Q: A tyrosine lies beside a cluster of arginines on the target, a homing endonuclease LAGLIDADG domain-containing protein from a marine sediment metagenome. The binder is a 68-residue helical minibinder.

Target sequence: MVNNDYIRGYFDAHGYIYSTKRPSGALRWRIIFQDQDRSQIGRAHTFLTDEGYHPGIYPRKDKGLLFGPRNVQKIIITRQAELKRFIKEIGTERPEMQERFSQFLIDKGVAVV

Starting binder: DSKEEMEDIIDEMYEAFVHDEEQMRRYYSYIREFTDDEVDFAVDFIRREIGGEDGARLIAIIRRVKNQ

The two are predicted to dock like this:
């Protein structure tokens, strides 16, 4: 059954949060899942959509020429409120990602306890 | 607030544009609801924070959809 605990495990295995810096210096944060298994990533995308997130799902195009096509798909969540909701309601068991979640919250001025 | 929300929508459109341009149609309803001021904000933001050929093409899409 796909639920928040399932998605937490899926994020821990296939997901990450990261930021890029705009020319202005502002940080742009995203939550990303990547997977070759179209059934698994499709179920995650459907669940997140049904829960009211706005995940995009895309083929991986970058680096395909370097390693060849791999049929990898990406889920990307970019809305700030949805990133905050993901952290609060789903979270992660990976210490490195817990630290990155905290960095995002600090960047957005959310109190971190 | 509304600026941050607008930036989020533009960033989401940019992800669709660069990864799978056909998915831009998901955002046409947002673009059609933009006020003139919101179009100006989006154009300025894209020129400043994205730029280049991708920025120019994304601006052209926004203007085209707004004028439909």
């Amino acid at each position: 059954m796909v639920n928040n605990d399932y998605i937490r495990g899926y994020f821990d295995a296939h997901g990450y949060i990261y930021s890029t810096k705009r020319p202005s210096g502002a940080l742009r944060w995203r939550i990303i899942f990547q997977d070759q298994d179209r059934s698994q990533i499709g179920r995650a995308h459907t669940f997140l959509t049904d829960e009211g997130y706005h995940p995009g799902i895309y083929p991986r195009k970058d680096k395909g020429l370097l390693f060849g096509p791999r049929n990898v798909q990406k889920i990307i969540i970019t809305r700030q409120a949805e990133l905050k909701r993901f952290i609060k309601e789903i979270g992660t068991e990976r210490p490195e990602m817990q630290e990155r979640f905290s960095q995002f919250l600090i960047d957005k001025g959310v109190a971190v306890v | 607030d509304s600026k941050e929300e607008m930036e989020d929508i533009i960033d989401e459109m940019y992800e669709a544009f660069v990864h799978d341009e056909e998915q831009m149609r998901r955002y046409y309803s947002y673009i059609r609801e933009f006020t003139d001021d919101e179009v100006d904000f989006a154009v300025d933001f894209i020129r400043r924070e994205i730029g280049g050929e991708d920025g120019a093409r994304l601006i052209a899409i926004i203007r085209r959809v707004k004028n439909q």

How do they meet?

A: The binder's first helix crosses that tyrosine, Tyr58, and presents acidic side chains to the target's Arg22, Arg28, Arg30 and Arg79. Every structure and outcome here is computed, with binding judged from modelled interfaces rather than measured.

Q: The first candidate is D8E+R26N+Y30D. Binder Asp8 lies against target Arg79 and hydrogen-bonds to the Gln80 backbone, while binder Arg26 and Tyr30 only graze the target. How does it fare?

A: It ranks better and becomes the incumbent, the best design so far. Glu8 keeps the aspartate's contacts, and Asn26 and Asp30 make no lasting ones. Binder Glu12 gains packing on target Arg79, while binder Phe45 loses its packing on Arg22. Added negative charge may suit this basic surface, but no single substitution can be credited.

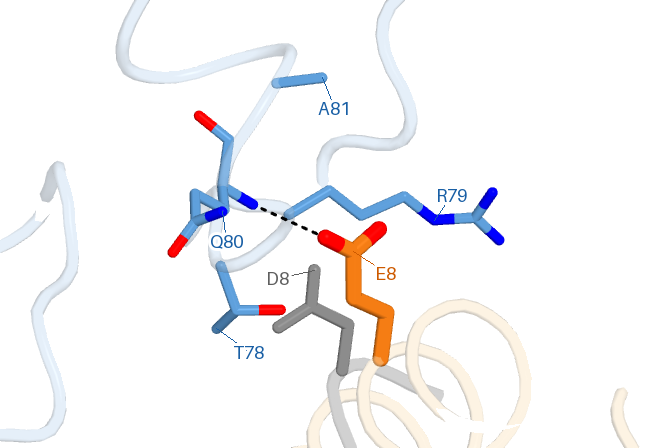
D8E near target Thr78, Arg79, Gln80 and Ala81, with the old side chain gray, the new one orange and target residues blue. Only one of the repeated predictions is pictured each time, with dashes for its possible hydrogen bonds; some don't hold up in repeat predictions, and the text doesn't count them.

Q: What about S2P+E15D+Y27W? Binder Glu15 forms salt bridges with target Arg28 and Arg30 and rests on Tyr58, Ile76 and Thr78. The other two have no stable contact.

A: This ranks far worse, with no reliable binding pose. Aspartate keeps the charge but is one carbon shorter and may fall short of the arginines, though the other substitutions could also be responsible.

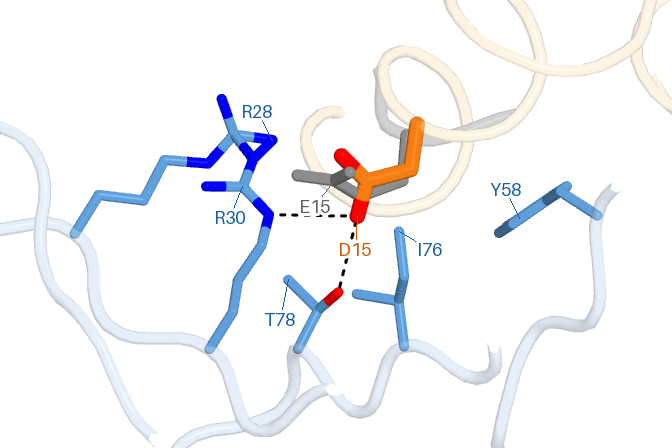
E15D with target Arg28, Arg30, Tyr58, Ile76 and Thr78.

Q: In E12A+E22K+Y27W, only binder Glu12 starts with a steady contact, packing and pairing its charge with target Arg79. What happens?

A: The set is predicted to be very harmful. Ala12 merely brushes target Tyr58 and Thr78, and Lys22 and Trp27 stay off the target. Binder Asp11 loses a backbone hydrogen bond to Arg28, and Glu15 slips off Ile76. The missing salt bridge probably contributes.

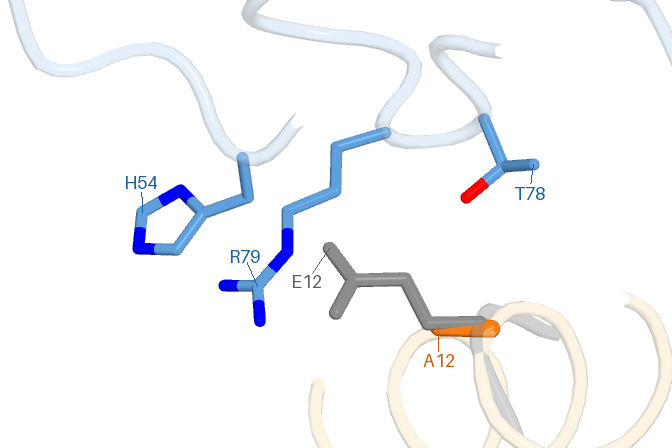
E12A with target His54, Thr78 and Arg79.

Q: Next is E8M+D20N+E49M. Binder Glu8 contacts target Arg79 and Gln80, Asp20 rests on Pro59, and Glu49 lies against Arg22 and hydrogen-bonds to Ser24. The result?

A: It ranks far worse, and its placement is uncertain. Three acids disappear together, plausibly weakening the predicted attraction to a positive surface.

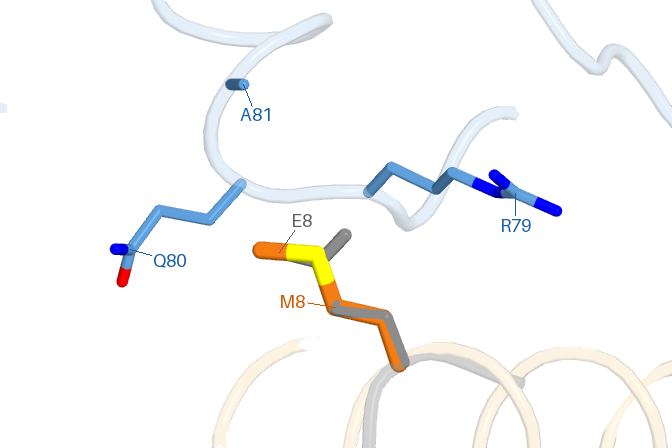
E8M, overlaid on the incumbent's pose, with target Arg79, Gln80 and Ala81.

Q: And E22K+Q23P+Y27W? Binder Gln23 hydrogen-bonds to the backbone of target Ile57 and leans on Tyr58, while the other two make no lasting contact.

A: No trustworthy pose emerges from a candidate that ranks far worse. Proline cannot supply glutamine's hydrogen bond and may distort the second helix. Trp27 is another suspect, since every candidate carrying it so far drops sharply.

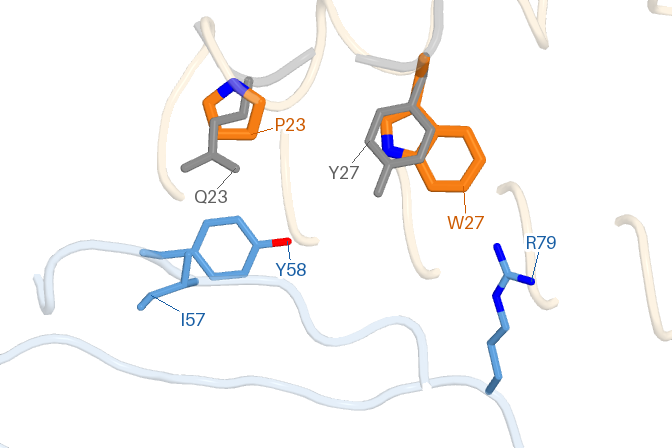
Q23P and Y27W with target Ile57, Tyr58 and Arg79.

Q: How does E8W+Y14D+D20Y do? Binder Glu8 meets target Arg79 and Gln80, Tyr14 lies against Arg28, and Asp20 against Pro59.

A: It is predicted to be very harmful, leaving the docking unresolved. Bulky rings replace two interface acids and may crowd the site, and the new acid at 14 does not appear to compensate.

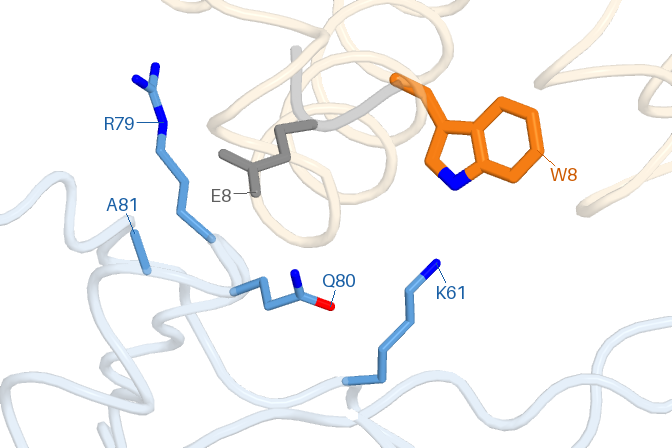
E8W, overlaid on the incumbent's pose, with target Lys61, Arg79, Gln80 and Ala81.

Q: E7N changes a residue in the binder's first helix that has no stable target contact. What follows?

A: It ranks better and is carried forward. Asn7 makes no stable contact either, so the contacts do not explain the gain.

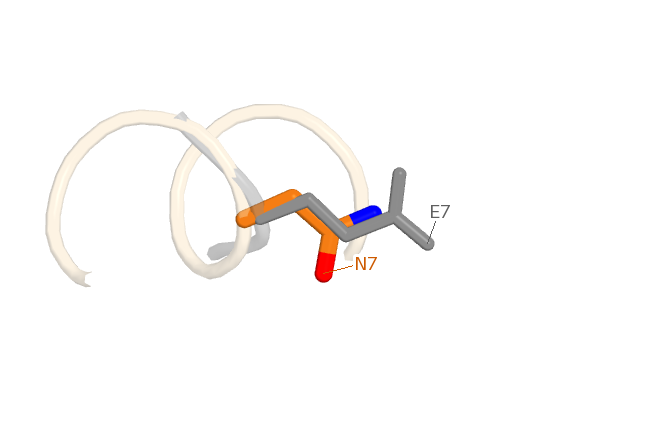
E7N, with no target residue close enough to draw.

Q: Now Y14E+H19N+D20A. Binder Tyr14 rests on target Arg28, His19 on Tyr58 and Ile76, and Asp20 on Pro59. How does it compare?

A: It ranks far worse and finds no dependable pose. Losing two rings and shortening residue 20 probably removes useful packing, though the shares cannot be separated.

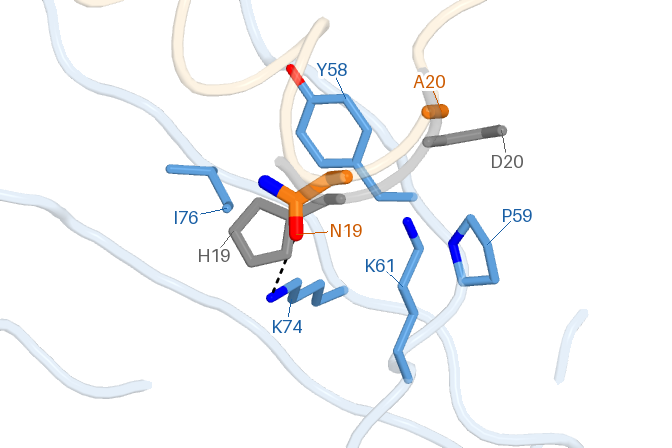
H19N and D20A with target Tyr58, Pro59, Lys61, Lys74 and Ile76.

Q: What of E12S+Y14Q+F45D? Binder Glu12 pairs with target Arg79, Tyr14 lies on Arg28, and Phe45 skims Arg22.

A: Together they are predicted to be very harmful, with no settled pose. Serine cannot form the salt bridge, and aspartate in place of Phe45 may also upset the binder's own packing.

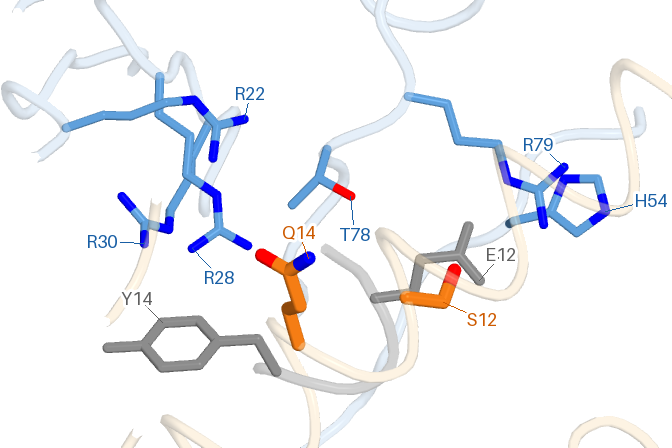
E12S and Y14Q, overlaid on the incumbent's pose, with target Arg22, Arg28, Arg30, Thr78 and Arg79.

Q: E5N+M6I+E22K changes three binder residues that lack steady target contacts. Where does it land?

A: The trio is predicted to be helpful and becomes the incumbent. Asn5 grazes target Arg79, Ile6 and Lys22 stay clear, and binder Tyr14 loses its packing on Arg28. These contacts offer no clear explanation, but Lys22 is tolerable in this company.

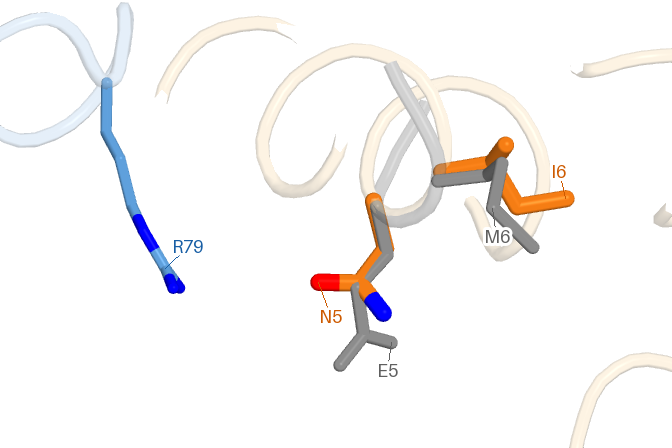
E5N and M6I with target Arg79.

Q: And F17D, at a position in the binder's first helix with no lasting target contact?

A: It ranks worse. Asp17 stays off the target and binder Tyr14 regains Arg28, but Glu8 loses its hydrogen bond to target Gln80 and Glu12 its packing on Arg79. The phenylalanine may support the fold that positions those acids.

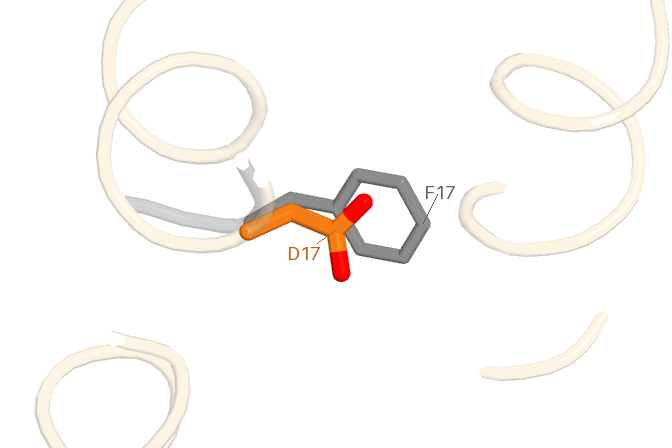
F17D, with no target residue near enough to show.

Q: What does E12A do alone, given that binder Glu12 packs on target Arg79 and forms a salt bridge with it?

A: It is predicted to be harmful. Ala12 only brushes target Tyr58 and Thr78, so the lost Arg79 pairing is the likely cost. The drop is smaller than for E12A+E22K+Y27W, hinting that Trp27 adds trouble there, although the backgrounds differ.

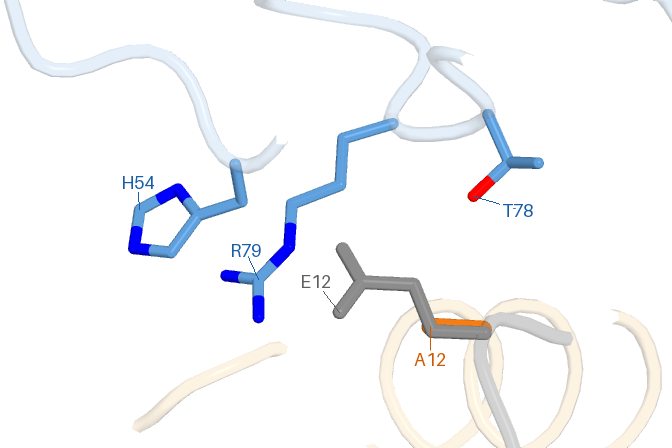
E12A with target His54, Thr78 and Arg79.

Q: I46V shortens a side chain in the binder's third helix that makes no stable target contact. Its effect?

A: It is predicted to be harmless, ranking about level, and the incumbent keeps Ile46. Val46 also stays off the target, and the fold presumably tolerates one less carbon.

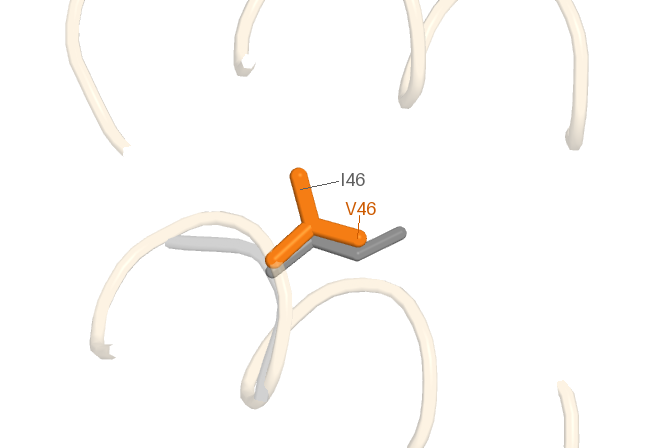
I46V, with no target residue within drawing range.

Q: Consider D11E+E15R+R48A. Binder Asp11 forms salt bridges with target Arg22 and Arg28, and Glu15 with Arg28 and Arg30. Binder Arg48 shares a backbone hydrogen bond with Ser24. What is the prediction?

A: It ranks far worse, without a credible pose. Arg15 would put a positive charge against target arginines, making repulsion the leading guess. The longer acid at 11 and the alanine at 48 cannot be judged separately.

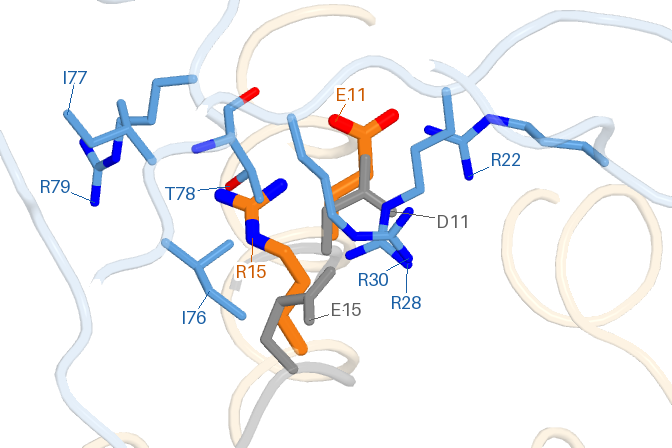
E15R and D11E, overlaid on the incumbent's pose, with target Arg22, Arg28, Arg30, Ile76 and Thr78.

Q: How about E12W+E15N+I50V? Binder Glu12 pairs with target Arg79, Glu15 pairs with Arg28 and Arg30, and Ile50 just reaches Pro23.

A: This combination is predicted to be very harmful, and the binder's position is unclear. Neither tryptophan nor asparagine carries a charge, so the likely problem is the loss of salt bridges at both positions.

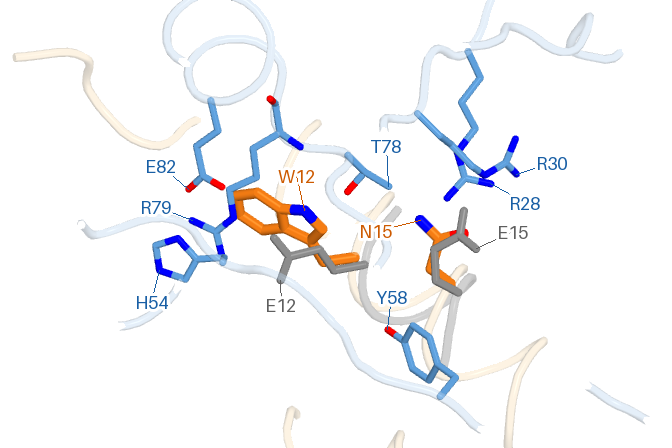
E15N and E12W, overlaid on the incumbent's pose, with target Arg28, Arg30, Tyr58, Thr78 and Arg79.

Q: Take E8M by itself. Binder Glu8 lies against target Arg79 and hydrogen-bonds to the Gln80 backbone. What changes?

A: The candidate ranks worse. Met8 still packs on Arg79, and binder Tyr14 returns to Arg28, but the Gln80 hydrogen bond is gone. Aspartate and glutamate both make that bond, suggesting that the carboxylate offers something packing alone cannot.

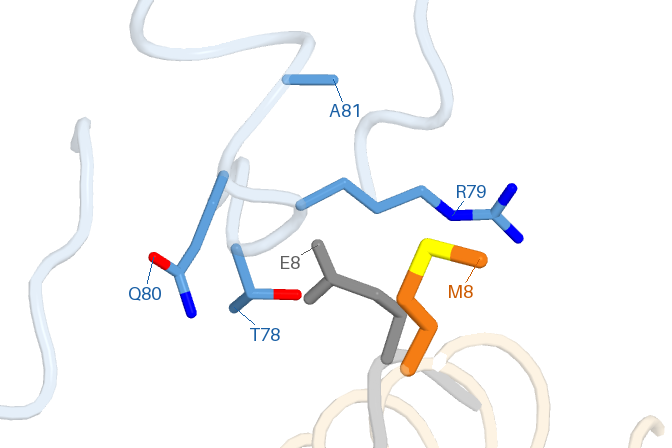
E8M with target Thr78, Arg79, Gln80 and Ala81.

Q: In E4Y+E12Q+G51Q, binder Glu4 has no steady contact, Glu12 pairs with target Arg79, and Gly51 grazes Pro23 from a loop. How does it rank?

A: It ranks worse. Gln12 packs on target Arg79 and hydrogen-bonds to it and to the His54 backbone, Gln51 settles against Pro23, and Tyr4 stays clear. Neutral hydrogen bonds may be a poor exchange for the salt bridge, consistent with E12A, though the other substitutions could contribute.

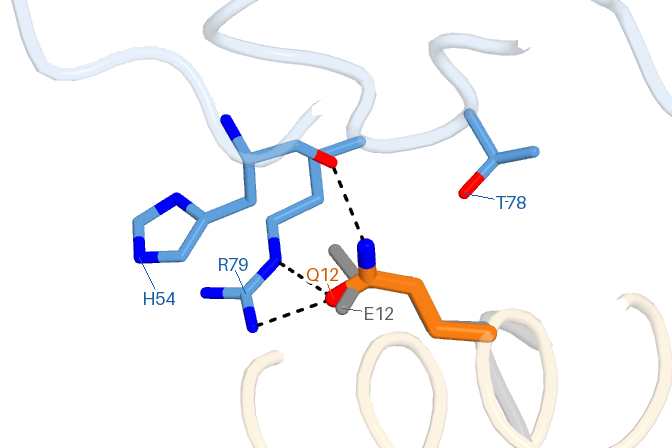
E12Q with target His54, Thr78 and Arg79.

Q: What about E8S+Y14L+A16S? Binder Glu8 contacts target Arg79 and Gln80, while Tyr14 only skims Arg28 and Ala16 only skims Tyr58.

A: The set is predicted to be very harmful and yields no firm pose. Ser8 may be too short to reach Gln80, and serine favors a helix less than either residue it replaces.

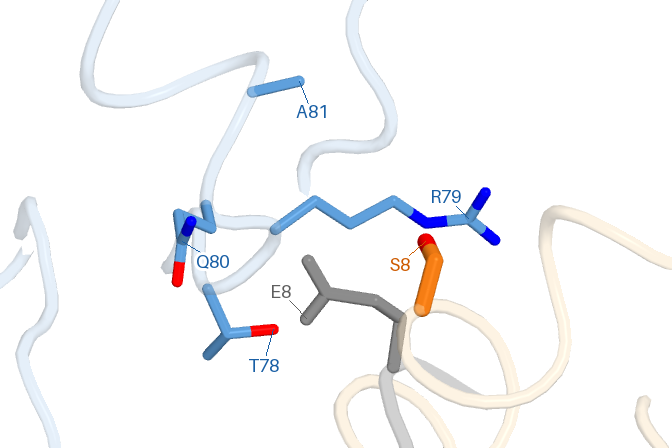
E8S, overlaid on the incumbent's pose, with target Thr78, Arg79, Gln80 and Ala81.

Q: And E4V+E15R+A16R? Binder Glu4 is off the interface, Glu15 bridges target Arg28 and Arg30, and Ala16 lightly touches Tyr58.

A: It ranks far worse, with no convincing pose. Two new arginines probably repel the basic site, and Arg16 may also crowd Tyr58.

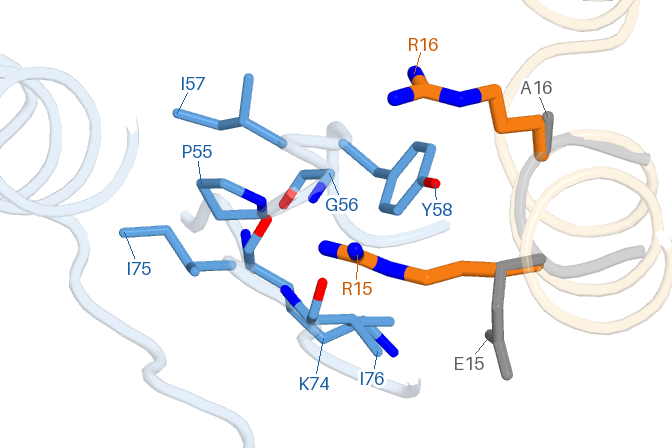
E15R and A16R, overlaid on the incumbent's pose, with target Ile57, Tyr58, Lys74 and Ile76.

Q: Which design comes out best overall?

A: The one carrying E5N+M6I+E7N+D8E+E22K+R26N+Y30D. It ranks far better than the start and has a confident predicted interface, although only position 8 among those changed makes steady target contact.

Final binder: DSKENINEIIDEMYEAFVHDEKQMRNYYSDIREFTDDEVDFAVDFIRREIGGEDGARLIAIIRRVKNQ

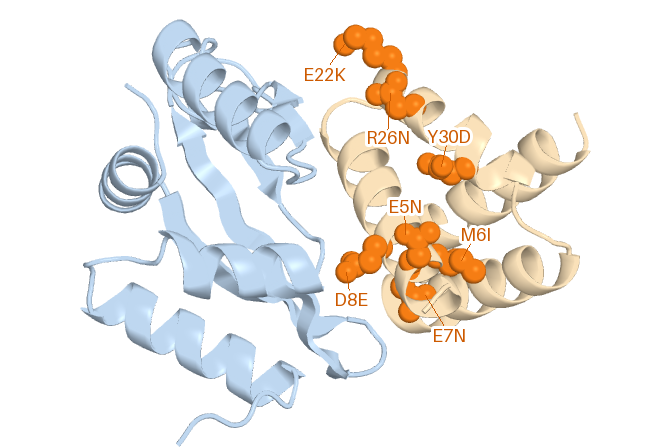
The final complex, with the target pale blue, the binder pale orange and side chains that differ from the start as orange spheres.

Q: What does this target want from a binder?

A: The predictions favor a row of acids along one helix: binder Glu8 for target Arg79 and the Gln80 backbone, Asp11 for Arg22 and Arg28, Glu12 for Arg79, and Glu15 for Arg28 and Arg30. Single substitutions support positions 8 and 12. Every candidate altering Glu15 ranks far worse, but always with other changes, and the case for Asp11 rests mainly on its contacts.

Around that row, the models keep the ring of binder His19 on target Tyr58 and Ile76, Asp20 on Pro59, and the amide of Gln23 at the Ile57 backbone. Binder Glu49 meets target Arg22 and Ser24, while the backbones of binder Val18 and Arg48 hydrogen-bond to Lys61 and Ser24, respectively.

The predictions disfavor neutralizing the interface acids or replacing the binder's Phe17 with an acid. On evidence from combinations only, they also disfavor a shorter or positive residue at 15, proline at 23 and tryptophan at 27.